The target is biphenyl 2,3-dioxygenase, from bacteria.

Target sequence: MSEFIKVATLDEIPLNARKLIEVEGFEIALFNLDGEIYAIENICTHDGGPLGEGTIVNGHEVECPRHGARFDIRTGAALCLPAFEPTNSYAVRVEGQDVLMESPV

Starting nanobody binder, numbered sequentially along the chain: QVQLQESGGGLVQPGGSLRLSCAASGTTVDGNSLGWYRQAPGKERELVASIIGYDRIKYAESVEGRFTISRDNVKNTLYLQMNSLKPEDTAMYYCRDRIKRSWGQGTQVTVSS

Predicted structure:
Amino acid sequence: MSEFIKVATLDEIPLNARKLIEVEGFEIALFNLDGEIYAIENICTHDGGPLGEGTIVNGHEVECPRHGARFDIRTGAALCLPAFEPTNSYAVRVEGQDVLMESPV
Amino acid sequence: QVQLQESGGGLVQPGGSLRLSCAASGTTVDGNSLGWYRQAPGKERELVASIIGYDRIKYAESVEGRFTISRDNVKNTLYLQMNSLKPEDTAMYYCRDRIKRSWGQGTQVTVSS
Repeated sequence: MSEFIKVATLDEIPLNARKLIEVEGFEIALFNLDGEIYAIENICTHDGGPLGEGTIVNGHEVECPRHGARFDIRTGAALCLPAFEPTNSYAVRVEGQDVLMESPV
Repeated sequence: QVQLQESGGGLVQPGGSLRLSCAASGTTVDGNSLGWYRQAPGKERELVASIIGYDRIKYAESVEGRFTISRDNVKNTLYLQMNSLKPEDTAMYYCRDRIKRSWGQGTQVTVSS
């Protein structure tokens, strides 16, 4: 069973902001979407681009800065070409001030 | 179904070299996001090296300059060249397809005089 680990505090990810972190060798983007925290890997599945640096569009999607593939931040799903495969997403829990994420390993 | 099979581990003296191989099937290494991880007894599994897509390569600080990740798209195989090995490199080494979240079974590397 995957363990949950503390990766941030709530005040580090203000409403509608993101925080890029490194967890156990994985680059993860944490997004605060209207008070809910989501975690996806900083990998566009088209070409390995830095997805977490992309533009948030339509409130819950991120557009890869290289070739414009969009991904659902809540699930990691690829939403348009050139990406086909989802990027990894990770479960997040908030306990008090602590943002906890399932271990990516 | 993705299958990753590591090989090339063994017993080696400090300062020695080994080359690990990860033969892939059910997935491709070309353009994929793949990594080598290791786990020493009593420790958590950690990233050693990754190749993400075509052009992003990352190494753990403890191995940078000594280890080189590469792939052979014709053989559909990921490699880890390990030079200047130290006792602290002793671990089970695993290949991972980072997109499909698949692990190999591991190959043991033991660095001991």

The structures and binding effects here are model predictions, so experiments might show something different.

## Design 1

Could I52R, in the binder's CDR2, cost it some of its grip on the target?

Result: Yes, the predicted grip loosens, and the starting design remains the running best. I52 packs against target I43 and G48, whereas the arginine variant has no reliable pose. A long, charged side chain probably suits this nonpolar patch poorly.

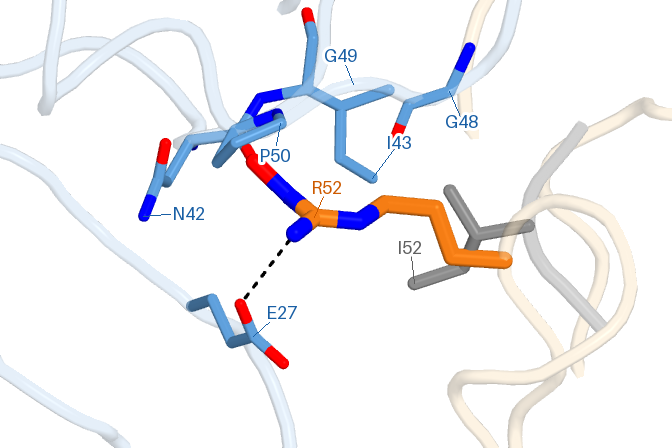
I52R near target I43 and G48, with the old side chain gray, the new one orange and target residues blue. Throughout, dashed lines are the polar contacts of just the one model drawn; only those that persist from model to model count as bonds in the text.

## Design 2

Is this binder improved by R101P in CDR3?

Result: It appears not; predicted binding hardly changes, and the running best stands. R101 rests on target N88 and forms a salt bridge with target E102. Proline cannot pair with an acid, but the variant's pose is uncertain, leaving the tie unexplained.

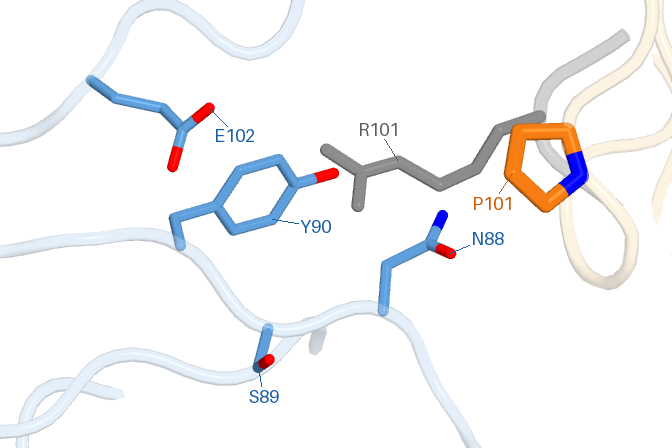
R101P beside target N88 and E102.

## Design 3

Do I52T and G53Q, both in CDR2, give the target a stronger partner than the running best?

Result: No, a weaker one is predicted, and both changes are dropped. Binder I52 lies against target I43 and G48, while G53 grazes target D47 and G48. The variant cannot be placed with confidence. Threonine may offer too little nonpolar surface, or glutamine may crowd the loop.

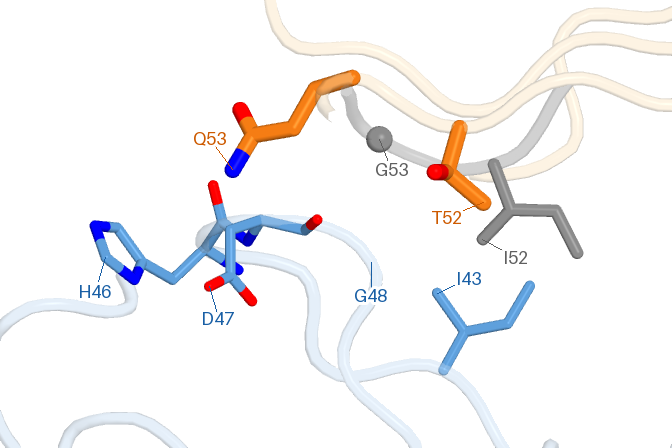
I52T and G53Q near target I43, D47 and G48, with the variant laid onto the earlier pose.

## Design 4

Does Y54R in CDR2 compromise binding relative to the running best?

Result: Yes, it is predicted to, so Y54 stays. The tyrosine packs on target D47, and no dependable pose emerges with arginine. A positive charge beside an aspartate looks attractive, but nearby target R66 may repel it.

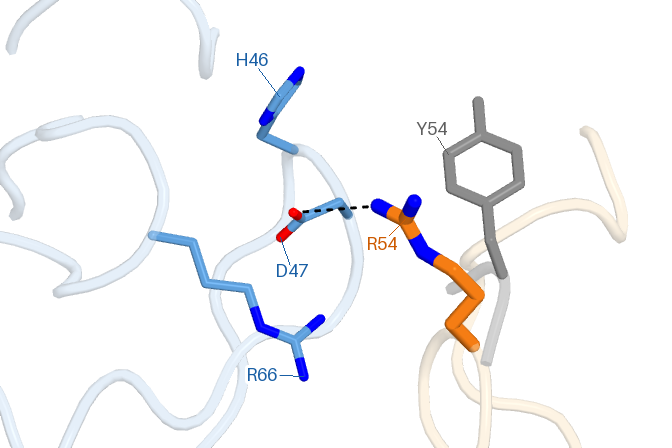
Y54R near target D47 and R66.

## Design 5

Does K58R in CDR2 improve binding, or is it a liability?

Result: Neither; it is predicted to be neutral and is not kept. Both side chains form salt bridges with target E22 and E27, suggesting that either positive residue serves. Arginine also packs on E27. Elsewhere, binder R101 gains a hydrogen bond to target N88, while binder W103 leaves target V105.

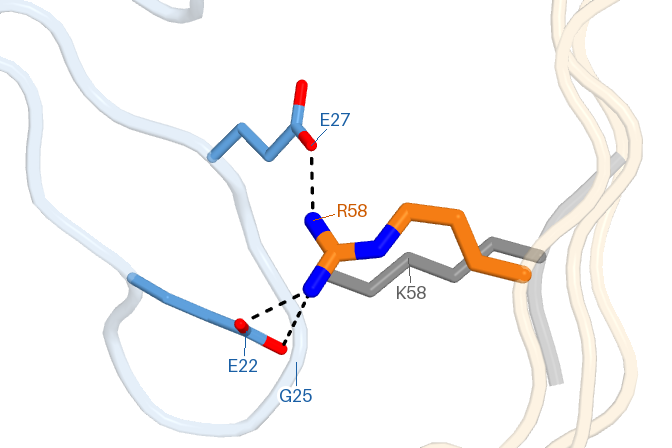
K58R facing target E22 and E27.

## Design 6

Could G53Y in CDR2 and R98K in CDR3 cost the binder some of its grip?

Result: Yes, the modelled grip loosens, and neither is kept. Binder G53 only brushes target D47 and G48. Binder R98 packs on target F26, pairs with E41 and hydrogen-bonds through its backbone to N88. The variant's placement is unclear; tyrosine may be too bulky at 53, but lysine could also be responsible.

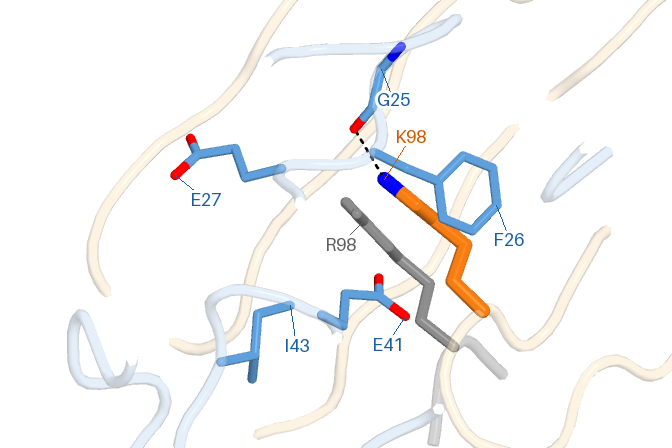
R98K near target F26 and E41.

## Design 7

Is this binder improved by D55N and R56L in CDR2?

Result: It appears not; predicted binding is about the same, so the running best stays. Binder D55 pairs with target R66, while R56 pairs with target E27 and hydrogen-bonds to the backbone of N42, G48 and G49. The variant binds in a different pose, where N55 has no lasting contact and L56 merely grazes target P50 and R66. The new pose may compensate, so the tie does not show that the old contacts are dispensable.

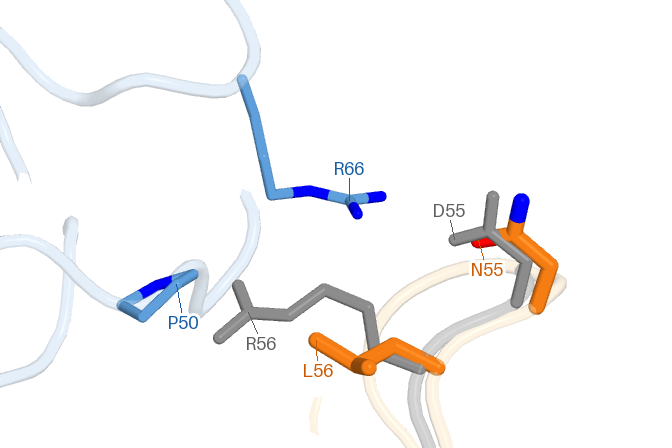
D55N and R56L near target P50 and R66, with the old binder laid onto the new pose.

## Design 8

Does R96L in CDR3 give the target a stronger partner than the running best?

Result: Yes, a stronger partner is predicted, and it becomes the running best. Leucine keeps arginine's packing on target F26 but gives up its hydrogen bond to the backbone of target P104. An uncharged, hydrophobic side chain plausibly suits the aromatic ring better. Binder R56 also gains packing on target P50 and binder R101 a hydrogen bond to target Y90, while binder W103 loses target V105.

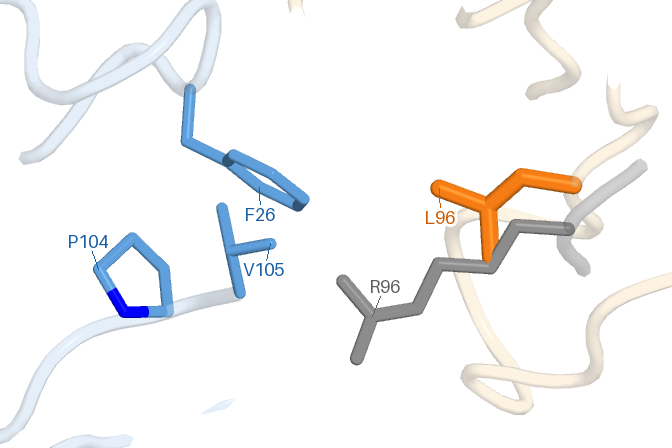
R96L beside target F26 and P104.

## Design 9

Do K58N in CDR2 and R101V in CDR3 compromise binding relative to the running best?

Result: Yes, predicted binding suffers, and both are discarded. Binder K58's salt bridge with target E22 gives way to a faint touch on E27. Binder R101 packs on target F26, N88 and P104 and hydrogen-bonds to Y90 and the P104 backbone, whereas the short valine scarcely reaches N88. Either loss could explain the decline.

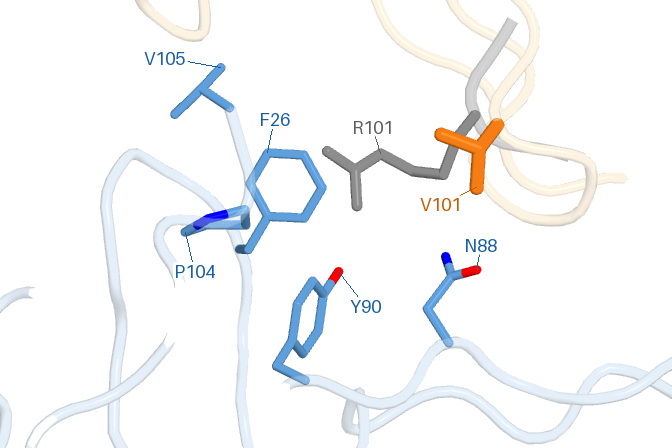
R101V near target F26, N88, Y90 and P104.

## Design 10

Does S33I in CDR1 improve binding, or is it a liability?

Result: It is a large predicted liability, so S33 stays. The small serine sits against target I43, and the isoleucine variant has no trustworthy pose. Although isoleucine looks like a natural partner for I43, there may be no room for it.

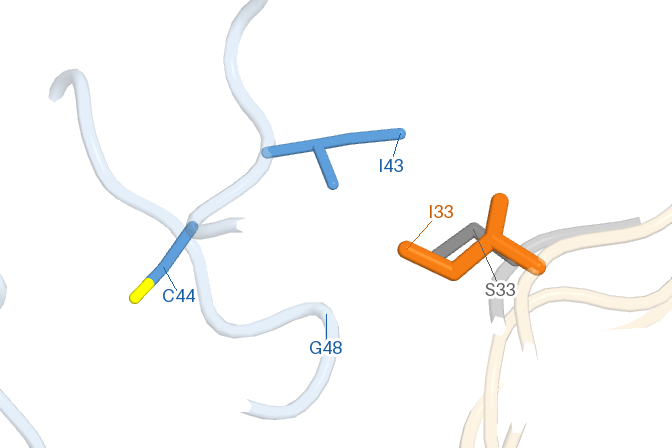
S33I beside target I43 and G48.

## Design 11

Could S33P in CDR1 and K58A in CDR2 cost the binder some of its grip?

Result: Yes, the predicted grip loosens sharply, and the pair is rejected. Binder S33 touches target I43 and K58 pairs with target E22, but the variant's pose is unresolved. Proline may distort the backbone and alanine cannot form a salt bridge; their effects cannot be separated.

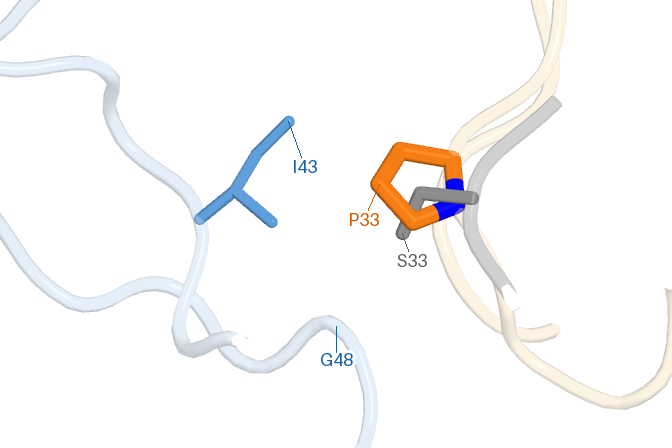
S33P beside target I43 and G48.

## Design 12

Is this binder improved by K58N in CDR2 with R101F in CDR3?

Result: It appears not; predicted binding worsens, and the running best holds. Binder N58 again loses the bridge to target E22. Phenylalanine retains packing on target F26 and N88 but loses the hydrogen bond to Y90 and all contact with P104. Binder R56 also leaves target P50. As Design 9 shares K58N, that change could underlie both declines.

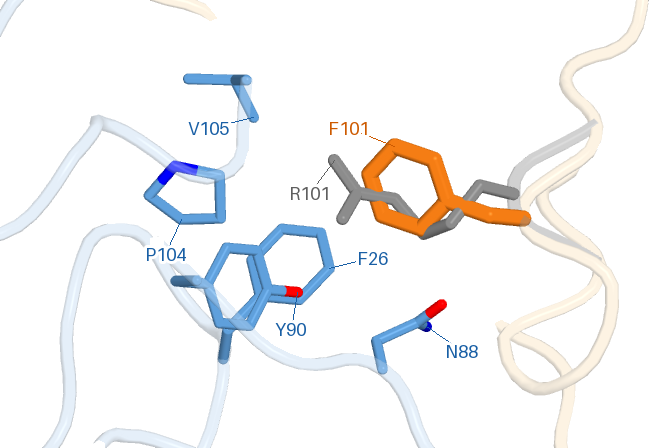
R101F near target F26, N88, Y90 and P104.

## Design 13

Does G31N in CDR1 give the target a stronger partner than the running best?

Result: No, an equivalent one is predicted, so G31 stays. Glycine makes no stable contact, whereas asparagine hydrogen-bonds to the backbone of target H46 and packs on D47. These gains may merely offset the cost of shedding water and restricting the loop.

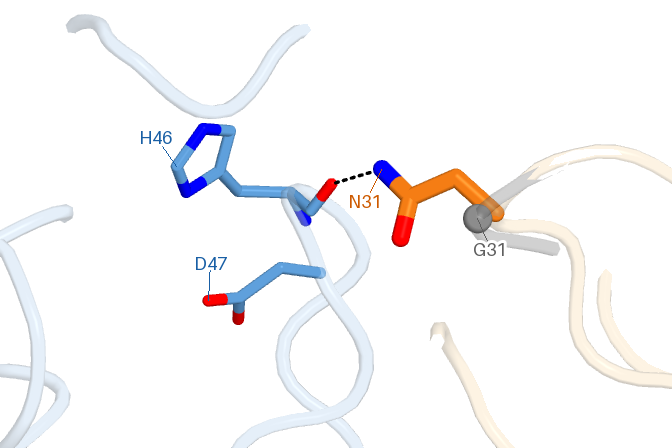
G31N beside target H46 and D47.

## Design 14

Do G53K and R56A in CDR2 compromise binding relative to the running best?

Result: Yes, severely, according to the prediction, and neither is kept. The variant has no convincing pose. Alanine cannot reproduce binder R56's contacts with target E27, P50 and the backbone of N42, G48 and G49. Lysine also adds bulk where binder G53 skims target D47 and G48, so both may contribute.

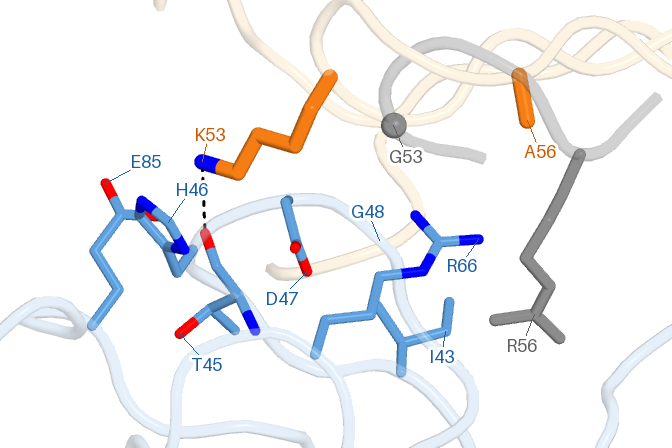
G53K and R56A near target D47, G48 and R66.

## Design 15

Does R56Q in CDR2 improve binding, or is it a liability?

Result: It is predicted to be a major liability, so R56 stays. The pose becomes uncertain. Glutamine can donate hydrogen bonds but is shorter and uncharged, so it probably cannot hold both target E27 and the backbone of N42, G48 and G49. Arginine seems important in this pose; Design 7 does without it in a different one.

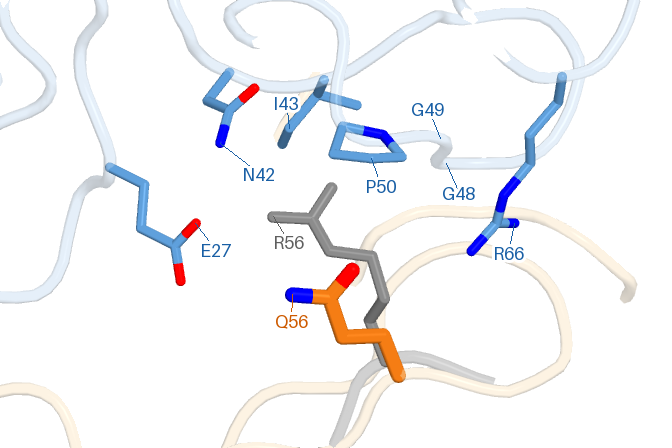
R56Q near target E27, N42, G48 and G49, with the variant laid onto the earlier pose.

## Design 16

Could K100R and R101K in CDR3 cost the binder some of its grip?

Result: No, the predicted grip tightens, and both join R96L in the running best. Binder R100 preserves the salt bridge with target E85. Binder K101 keeps the packing on target F26 and N88 and the hydrogen bonds to Y90 and the P104 backbone, losing only packing on P104. Such similar contacts do not explain the gain, and neither change can be credited alone.

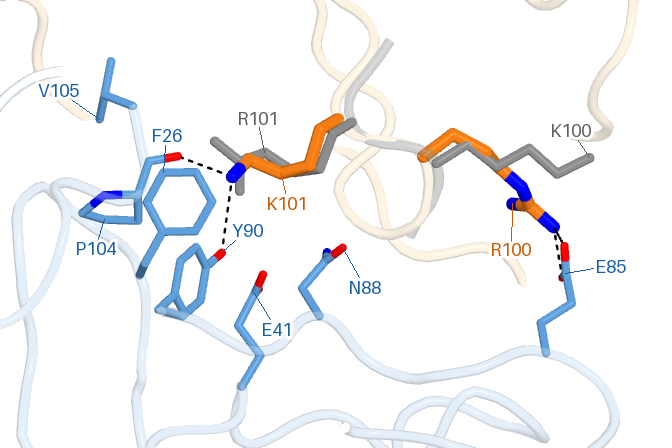
K100R and R101K near target F26, E85, N88, Y90 and P104.

## Design 17

Is this binder improved by R98Y in CDR3?

Result: It appears so, by a large predicted margin, making this the running best. Tyrosine gives up the salt bridge with target E41 but keeps the F26 packing and the backbone hydrogen bond to N88. It adds packing on target I43 and a hydrogen bond to the G25 backbone. Its ring probably fits this nonpolar patch better while its hydroxyl finds a partner. In the binder's framework, Y37 trades packing on target F26 for a hydrogen bond to the E24 backbone.

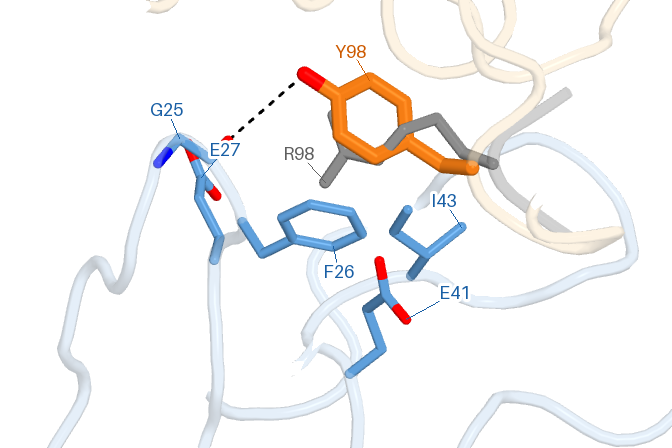
R98Y among target G25, F26, E41 and I43.

## Design 18

Do I52Y and Y54N in CDR2 give the target a stronger partner than the running best?

Result: No, a comparable one is predicted, and neither is kept. Binder Y52 holds target I43 but loses G48. Binder N54 replaces packing on target D47 with a backbone-to-backbone hydrogen bond and rests on G48 and G49. Binder I99 gains packing on target E85 and T87, but binder D55 loses target R66, and R56 loses its bonds to the N42 and G48 backbone. Gains and losses seem to cancel.

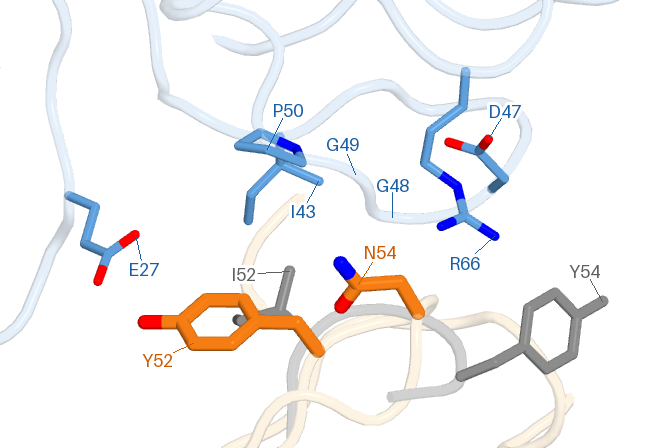
I52Y and Y54N near target I43, D47, G48 and G49.

## What this target wants

The best overall is Design 17, carrying R96L, R98Y, K100R and R101K. It is predicted to bind far better than the start, with a confidently modelled interface.

Final sequence: QVQLQESGGGLVQPGGSLRLSCAASGTTVDGNSLGWYRQAPGKERELVASIIGYDRIKYAESVEGRFTISRDNVKNTLYLQMNSLKPEDTAMYYCLDYIRKSWGQGTQVTVSS

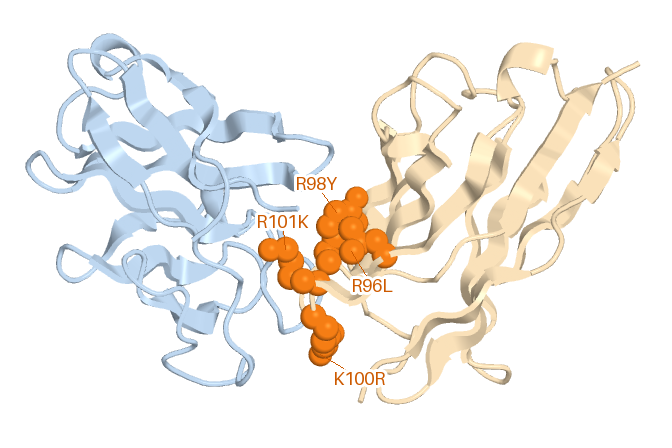
The final complex, with the target pale blue, the binder pale orange and side chains that differ from the start as orange spheres.

The predictions favor hydrophobic and aromatic side chains over arginine in CDR3 where it meets target F26 and I43: leucine at binder 96 and tyrosine at 98. Beside them they favor arginine at 100, facing target E85, together with lysine at 101, reaching the target P104 backbone.

In CDR2 they favor arginine at binder 56, for target E27 and the backbone of N42, G48 and G49, and lysine or arginine at 58, for target E22 and E27. A small serine at binder 33 and a large uncharged residue at 52 appear to suit target I43.

They disfavor isoleucine at binder 33, arginine at 52 or 54, and glutamine at 56. Replacing binder G53 or removing the charge at 58 also accompanies weaker predicted binding, though always alongside another change.